Interviewer: The target is a DUF2283 domain-containing protein from Archaea, with this sequence: MKDFDFSYDKVNDDLFMYYPKSRSKGSVEIGNIILDYNAKKEIVAIQLLNASRLIKDMLVDEKIDMKLFLASLTACKVNIKTDNSLTTIRFYLTTASKEIMPVLSMPILMRSSPALACA

The starting design is a 90-residue minibinder: MRLRISEPDVDPDGDLVFTLRADPDDPSPVLTADSEEVKKSAIRAYNRYFRINGLPPDPDLTPSRVEVVDVRYEDDDDGEEEVVLKIVIR

Here is the predicted structure of the unmutated complex.
């Protein structure tokens, strides 16, 4: 689990989370999710568009003003695990009073650099 | 739709250049040279690159400064066709 720096643009509802001192070699955009990868094909940044709605959809039965929550973030931690077919990203998003733990799962996108043709 | 966006390069005039790749058989409005969505993707890539490297982004960056200077159809290593866009931020 790693501490990510973050920035929430409340006007555009855009949450950007990145690992400090990393270097992105490129990114993949799928819908409202953008992932940056380093030379080792490790995820080093995650950008969520329409972030309040996207994160609320990852949670079960939470009564949260998500835009206010994201505007009040004090910490962001990320745990990324890859098995044979899936990448799972668990976020730990913390304010002064509450922590939420949304989970995002997707197919492996960077299995092979020359063969990456679909999600 | 899935888009792949390169890290930036610098052309001889000193402008930032991005390469964006997409599958043409998964069509999206973002695949045309005039697409505002392509220009928005390039601006997001610029902002991500600068933030990750600890550099201040350009506050005056708007779609009017983004130009798609080339659109090509290329085969990848698996023989699947993809659209390749060369995008310059002036």
């Amino acid at each position: 689990m790693k501490d990510f720096d973050f920035s929430y643009d409340k006007v555009n509802d855009d949450l950007f989370m990145y690992y400090p001192k990393s270097r992105s070699k490129g990114s993949v955009e799928i819908g409202n999710i953008i992932l940056d990868y380093n030379a080792k094909k490790e995820i080093v940044a995650i950008q969520l568009l329409n972030a309040s709605r996207l994160i609320k959809d990852m949670l079960v039965d939470e009564k949260i003003d998500m835009k206010l929550f994201l505007a009040s973030l004090t910490a962001c931690k990320v745990n990324i695990k890859t098995d044979n077919s899936l990448t799972t990203i668990r976020f730990y998003l913390t304010t002064a009073s509450k922590e939420i733990m949304p989970v995002l799962s997707m197919p492996i996108l960077m299995r092979s650099s020359p063969a990456l043709a679909c999600a | 739709m899935r888009l792949r966006i390169s890290e930036p390069d610098v052309d001889p005039d000193g402008d930032l250049v991005f390469t964006l790749r997409a599958d043409p058989d998964d069509p999206s409005p973002v695949l045309t040279a005039d697409s505002e969505e392509v220009k928005k993707s390039a601006i997001r890539a610029y902002n991500r690159y600068f933030r990750i490297n600890g550099l201040p982004p350009d506050p005056d960056l708007t779609p009017s400064r983004v130009e798609v200077v080339d659109v090509r159809y290329e085969d990848d290593d698996d023989g699947e066709e993809e659209v390749v866009l060369k995008i310059v931020i002036r």

How does it sit?

Designer: The structures are computed, and every effect on binding reflects a prediction model's judgment of the interface, not a measurement. The binder's first strand pairs with the target's through backbone hydrogen bonds, L3 to E29 and I5 to S27. Its first helix lies across the target's sheet, where R44 and R48 form salt bridges with target E29 and D36, and R51 and I52 rest against target F16.

Interviewer: What does R2I do, in the binder's opening loop?

Designer: Predicted affinity increases. Arginine lies against target V28 and I30, while isoleucine keeps only I30, and binder E7 loses its salt bridge to target R23. A nonpolar side chain probably suits this greasy spot better than a charged one. This candidate becomes the reference, the design that mutations are added to and compared with.

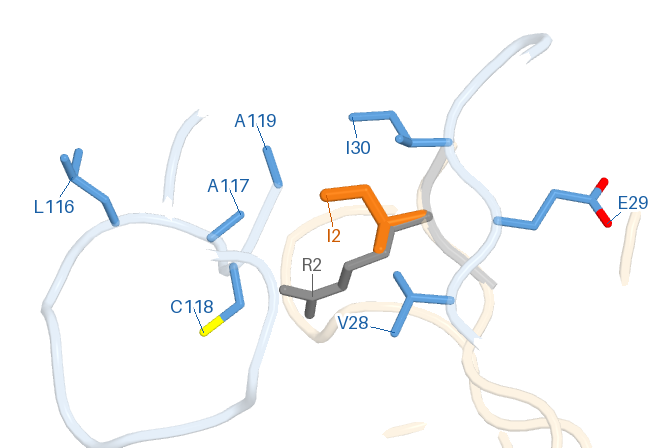
R2I near target V28 and I30, with the old side chain gray, the new one orange and target residues blue. Dashes in these pictures mark polar contacts in a single prediction; the text counts only contacts that most of the models share.

Interviewer: And E7P, just past the first strand?

Designer: Computed binding goes down. Proline touches target K25 and G26 but cannot keep glutamate's salt bridge to K25, which may be the cost. Binder I52 also slips off target D36 and A45, although R51 gains a salt bridge to target D14. E7 stays.

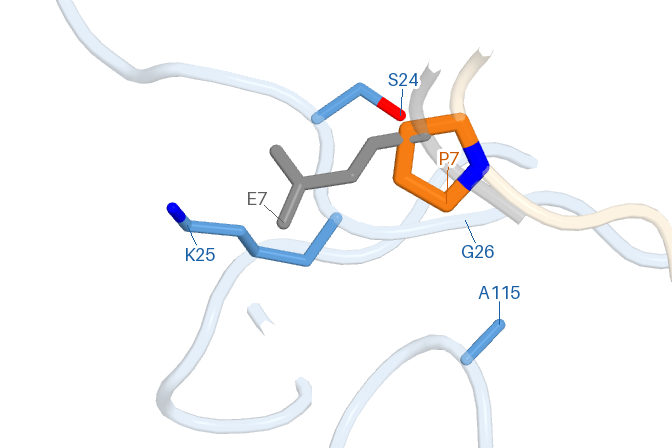
E7P beside target K25 and G26.

Interviewer: What about I52M, in the helix?

Designer: It scores above the reference and replaces it. Methionine keeps isoleucine's contacts with target F16, Y18 and A45, and trades D36 for S24. Its flexible, unbranched chain may fit the aromatic patch more comfortably. Elsewhere, target R111 gains a salt bridge with binder D76 but also comes close to the like charge of binder R4.

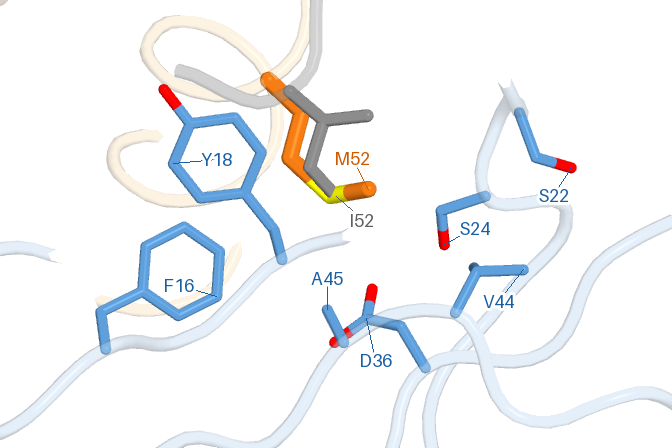
I52M among target F16, Y18, S24, D36 and A45.

Interviewer: How does the pair E7H/S41H fare?

Designer: Predicted affinity falls sharply. H7 keeps the backbone hydrogen bond to target K25 but loses the salt bridge, while H41, in the helix, still hydrogen-bonds to target E29. Binder R51 and M52 both leave target Y18, suggesting that the helix shifts. Neither mutation can be blamed alone, and neither is kept.

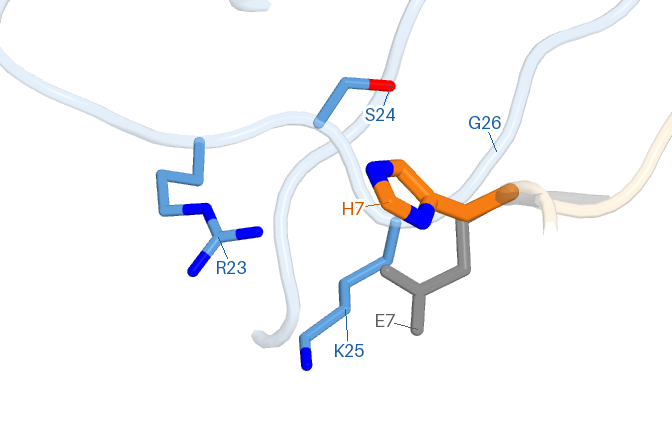
E7H beside target S24, K25 and G26.

Interviewer: What happens with D77S, in a loop late in the binder?

Designer: It scores about level with the reference, so D77 stays. Aspartate touches and hydrogen-bonds to target S113, whereas serine finds no lasting partner. That bond appears to contribute little.

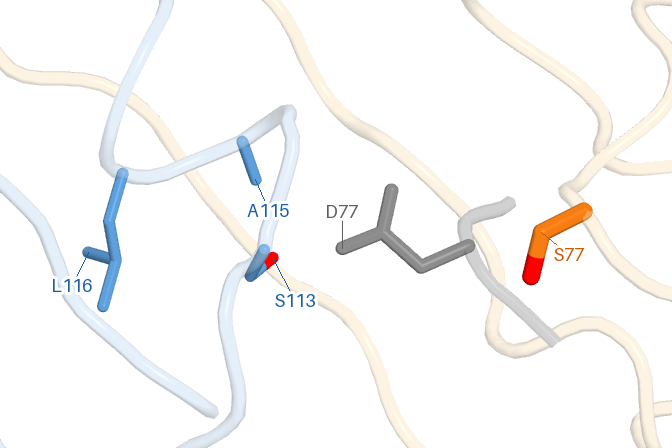
D77S near target S113 and A115.

Interviewer: And I2V?

Designer: Predicted affinity is essentially unchanged. Valine is a carbon smaller but still meets target I30, which seems to be enough. The reference keeps I2.

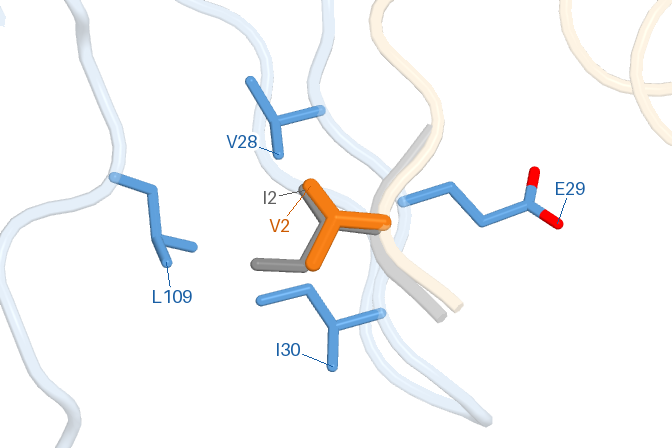
I2V beside target V28 and I30.

Interviewer: What does D78Q do?

Designer: Computed binding holds steady, and the mutation is left out. This loop aspartate has no consistent contact with the target, and glutamine only grazes target L116, so there is probably little to gain or lose.

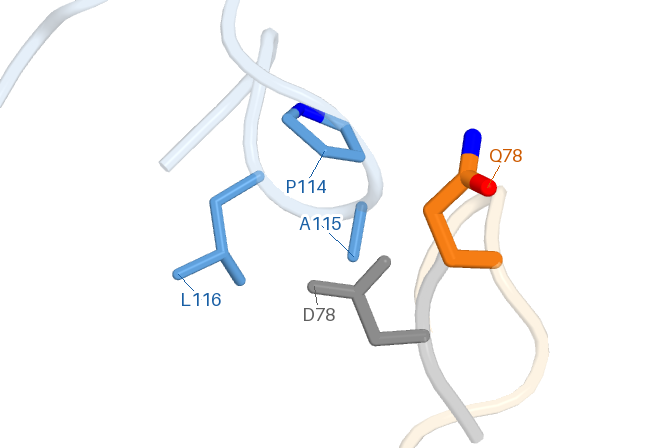
D78Q near target A115 and L116, with the old binder laid onto the new pose.

Interviewer: What about I5R, within the first strand?

Designer: By the model, that candidate is much less likely to bind. The backbone hydrogen bond to target S27 survives, but binder R48 loses its own bond to S27, R51 leaves target Y18, and M52 leaves target S24. A long, charged side chain here may disturb the seating of the arginine-rich helix. I5 stays.

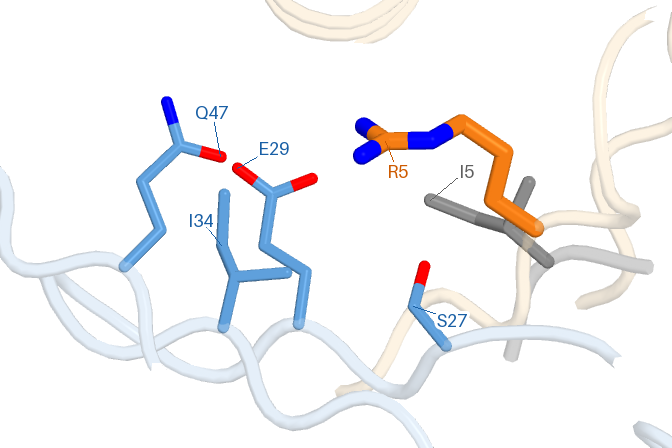
I5R near target S27, E29, I34 and Q47.

Interviewer: And its neighbor, with R4G?

Designer: Predicted affinity decreases steeply, so R4 stays too. Glycine removes the like charge near target R111, but it only brushes target S27, V28 and P114, and binder I2 loses target I30. Glycine's flexibility plausibly loosens the strand, outweighing any relief from repulsion.

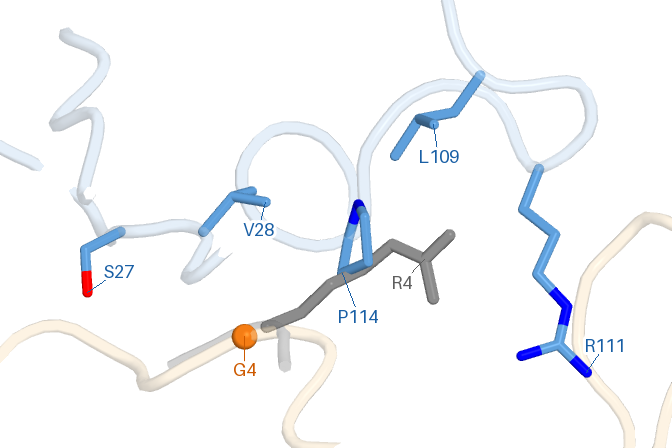
R4G near target S27, V28, R111 and P114.

Interviewer: How does D77T compare?

Designer: It scores much the same as the reference and is set aside. Like serine, threonine gives up the hydrogen bond to target S113. Binder D76's salt bridge to target R111 disappears too, along with R4's closeness to that arginine, and those changes may offset each other.

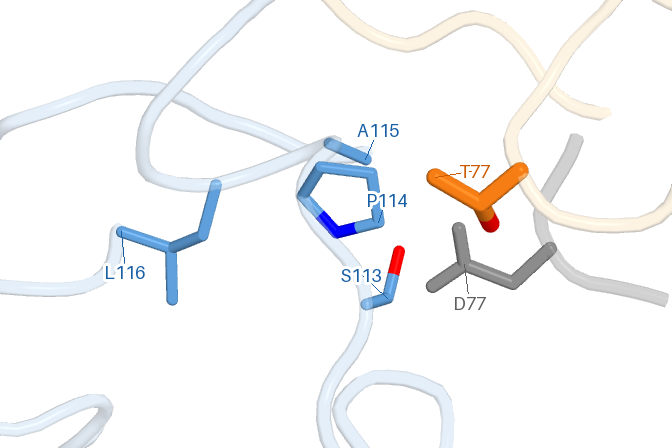
D77T near target S113 and P114.

Interviewer: And an aromatic ring there, D77F?

Designer: Predicted affinity again barely moves. Phenylalanine loses the S113 contact and settles against nothing else on the target, so this position seems to lie at a tolerant edge of the interface. The reference is unchanged.

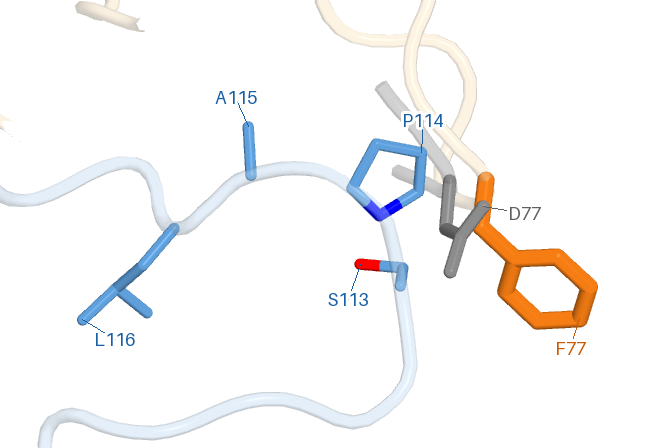
D77F near target S113, A115 and L116.

Interviewer: What does M52Q do?

Designer: Computed binding goes down. Glutamine still touches target F16 and Y18 and adds a hydrogen bond to D36, but it gives up methionine's contacts with S24 and A45. Binder R51 also loses its hydrogen bond to target S7. The new polar bond apparently cannot repay the lost packing, so M52 stays.

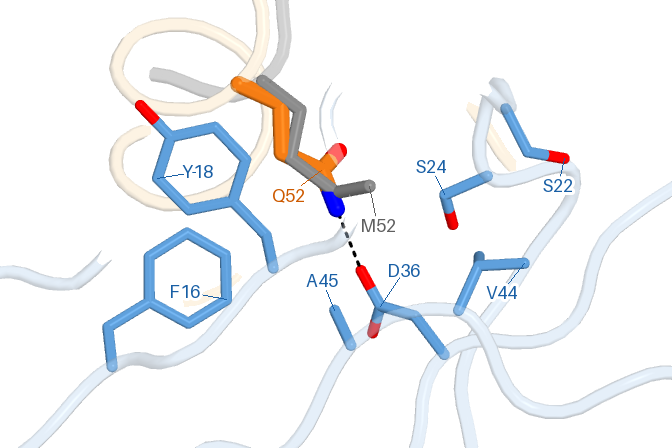
M52Q among target F16, Y18, D36 and A45.

Interviewer: What about R44W, earlier in the helix?

Designer: It scores far below the reference and is dropped. Arginine forms a salt bridge with target E29 and leans against L49. With tryptophan, the model cannot place the binder reliably, so there are no new contacts to interpret. Losing the charge pair is a plausible cause, though the ring's bulk could also matter.

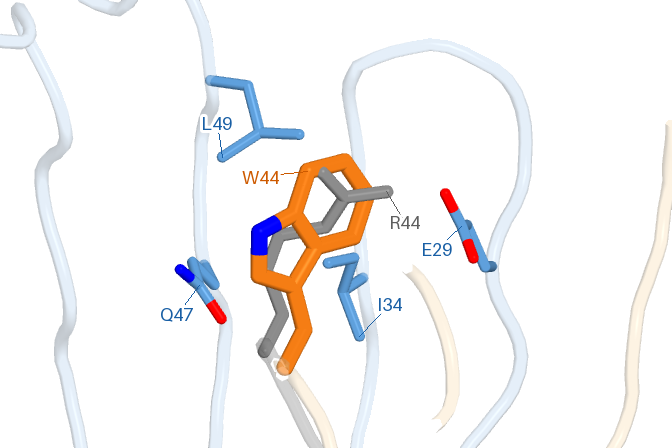
R44W near target E29 and L49.

Interviewer: And R51N?

Designer: Predicted affinity falls. Arginine hydrogen-bonds to target S7 and lies across F16 and Y18, while the shorter asparagine reaches only F16. Binder M52 also loses target A45, and D76 its salt bridge to target R111. Reach seems to matter here, and R51 is retained.

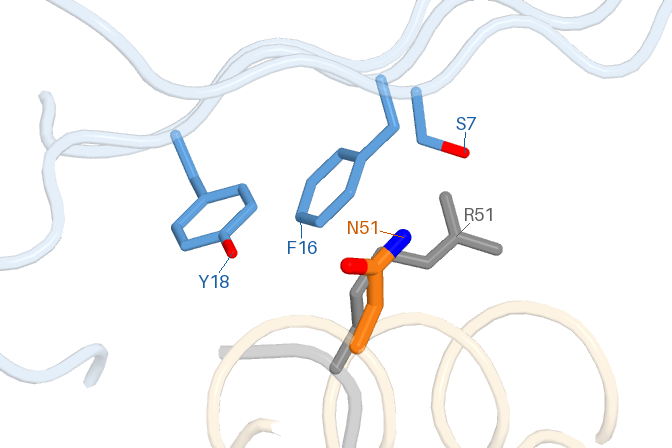
R51N near target S7, F16 and Y18.

Interviewer: How does I2L fare?

Designer: By the model, it is about as likely to bind as the reference, which keeps I2. Leucine rests on target V28 instead of I30, and target R111 parts from binder R4 and D76. Either nonpolar neighbor seems an adequate partner for position 2.

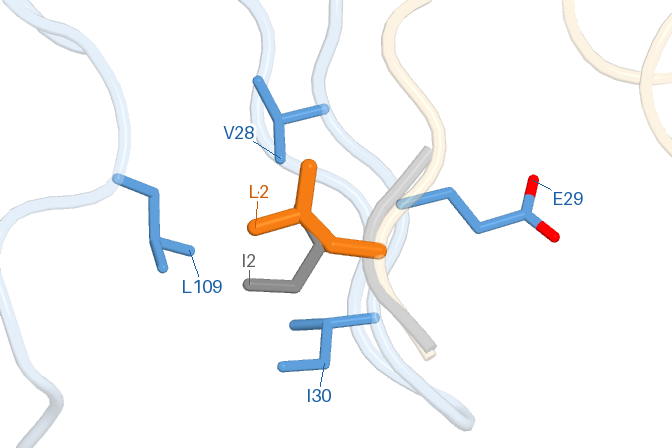
I2L beside target V28 and I30.

Interviewer: And leucine in the helix, M52L?

Designer: That one scores below the reference and is not kept. Leucine touches target F16, Y18, D36 and A45, just as isoleucine does, and misses methionine's contact with S24. Being nonpolar is apparently not the whole requirement, and an unbranched shape may count as well.

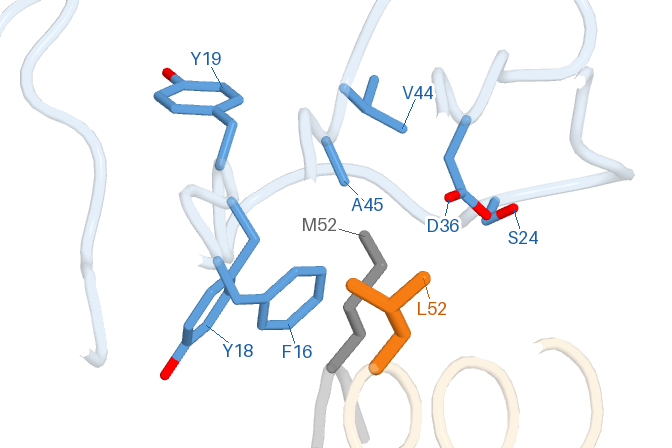
M52L among target F16, Y18, S24, D36 and A45.

Interviewer: What happens with M1P/D76N?

Designer: Predicted affinity rises, making this the new reference. Proline, like methionine, only skims target E29, I30 and G31. N76, in the fourth strand, gives up aspartate's salt bridge to target R111 and barely reaches it. Meanwhile binder R4 gains a hydrogen bond to the backbone of target L109, and M52 adds contact with target S22. Those indirect gains may explain the result, but neither mutation can be credited alone.

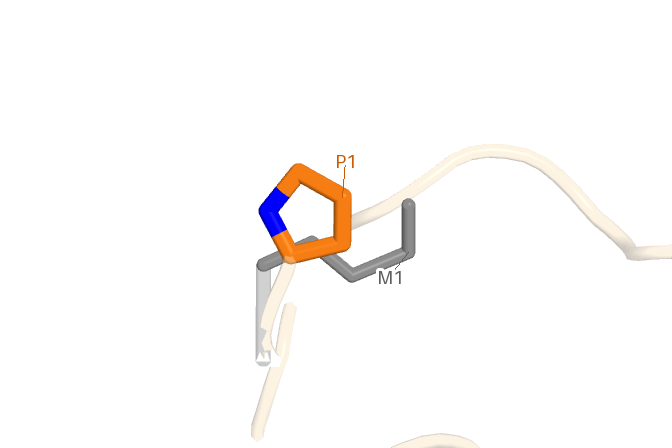
M1P, with no target residue close enough to be drawn.

Interviewer: What about R44D/E80L?

Designer: Computed binding goes down a long way, and the model finds no dependable arrangement for the complex. In the reference, R44 pairs with target E29, while E80, in the fifth strand, only grazes target R111. An aspartate facing E29 could turn attraction into repulsion, which fits the R44W result, but E80L may contribute too. Both are dropped.

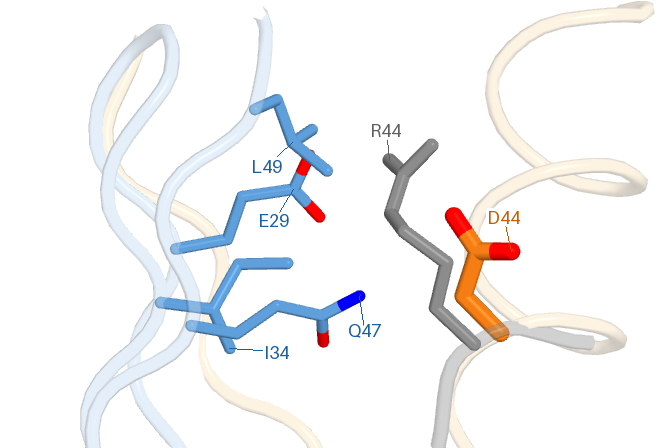
R44D near target E29 and L49.

Interviewer: And R4F?

Designer: Predicted affinity stays about the same, so R4 remains. Arginine hydrogen-bonds to the backbone of target L109 and touches A119 and R111, despite the like charge. Phenylalanine instead lies against target V28, R111 and L116. Binder R48 gains contact with target I34, and D77 loses its bond to target S113. Taken with R4G, this suggests that a substantial side chain matters more here than a charge.

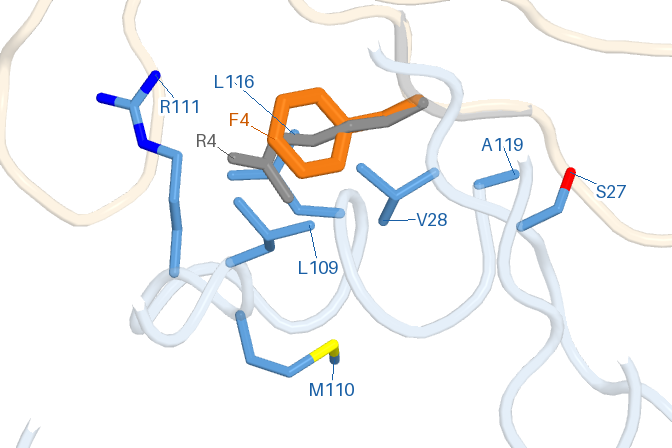
R4F near target V28, L109, R111 and L116.

Interviewer: Which design comes out best overall?

Designer: The one carrying M1P/R2I/I52M/D76N. It scores far above the start, and the model is confident of its interface. Its sequence is: PILRISEPDVDPDGDLVFTLRADPDDPSPVLTADSEEVKKSAIRAYNRYFRMNGLPPDPDLTPSRVEVVDVRYEDNDDGEEEVVLKIVIR

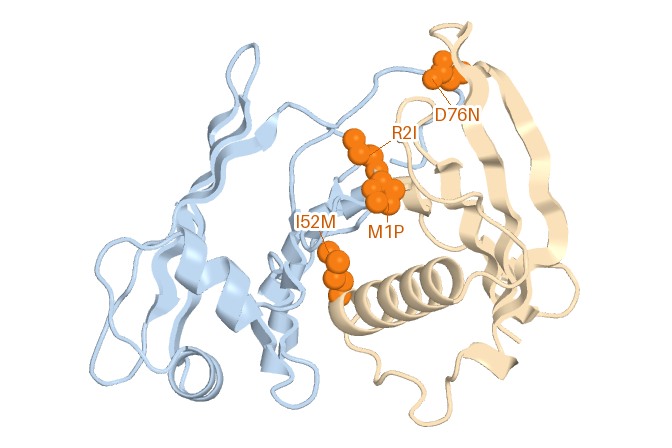
The whole final complex, with the target pale blue, the binder pale orange and the side chains that differ from the start as orange spheres.

Interviewer: So what does this target want from a binder?

Designer: The predictions favor a strand paired along target K25, S27 and E29, with a helix covering the neighboring sheet. Along that strand, they favor an aliphatic residue at binder position 2 against target V28 or I30, a large side chain at 4, isoleucine over arginine at 5, and glutamate at 7 facing target K25.

In the helix, they favor R44 opposite target E29, the long R51 across target F16 and Y18, and methionine at 52 over isoleucine, leucine or glutamine. Binder R48 bridges to target D36 and hydrogen-bonds to S27 and Q47, though no candidate tests it. P1 and N76 are favored as a pair, while positions 77 and 78 seem indifferent to the substitutions tried.

The changes to avoid, by the model, are glycine at 4, arginine at 5, proline at 7, the H7/H41 pair, a short asparagine at 51, and giving up the arginine that meets target E29.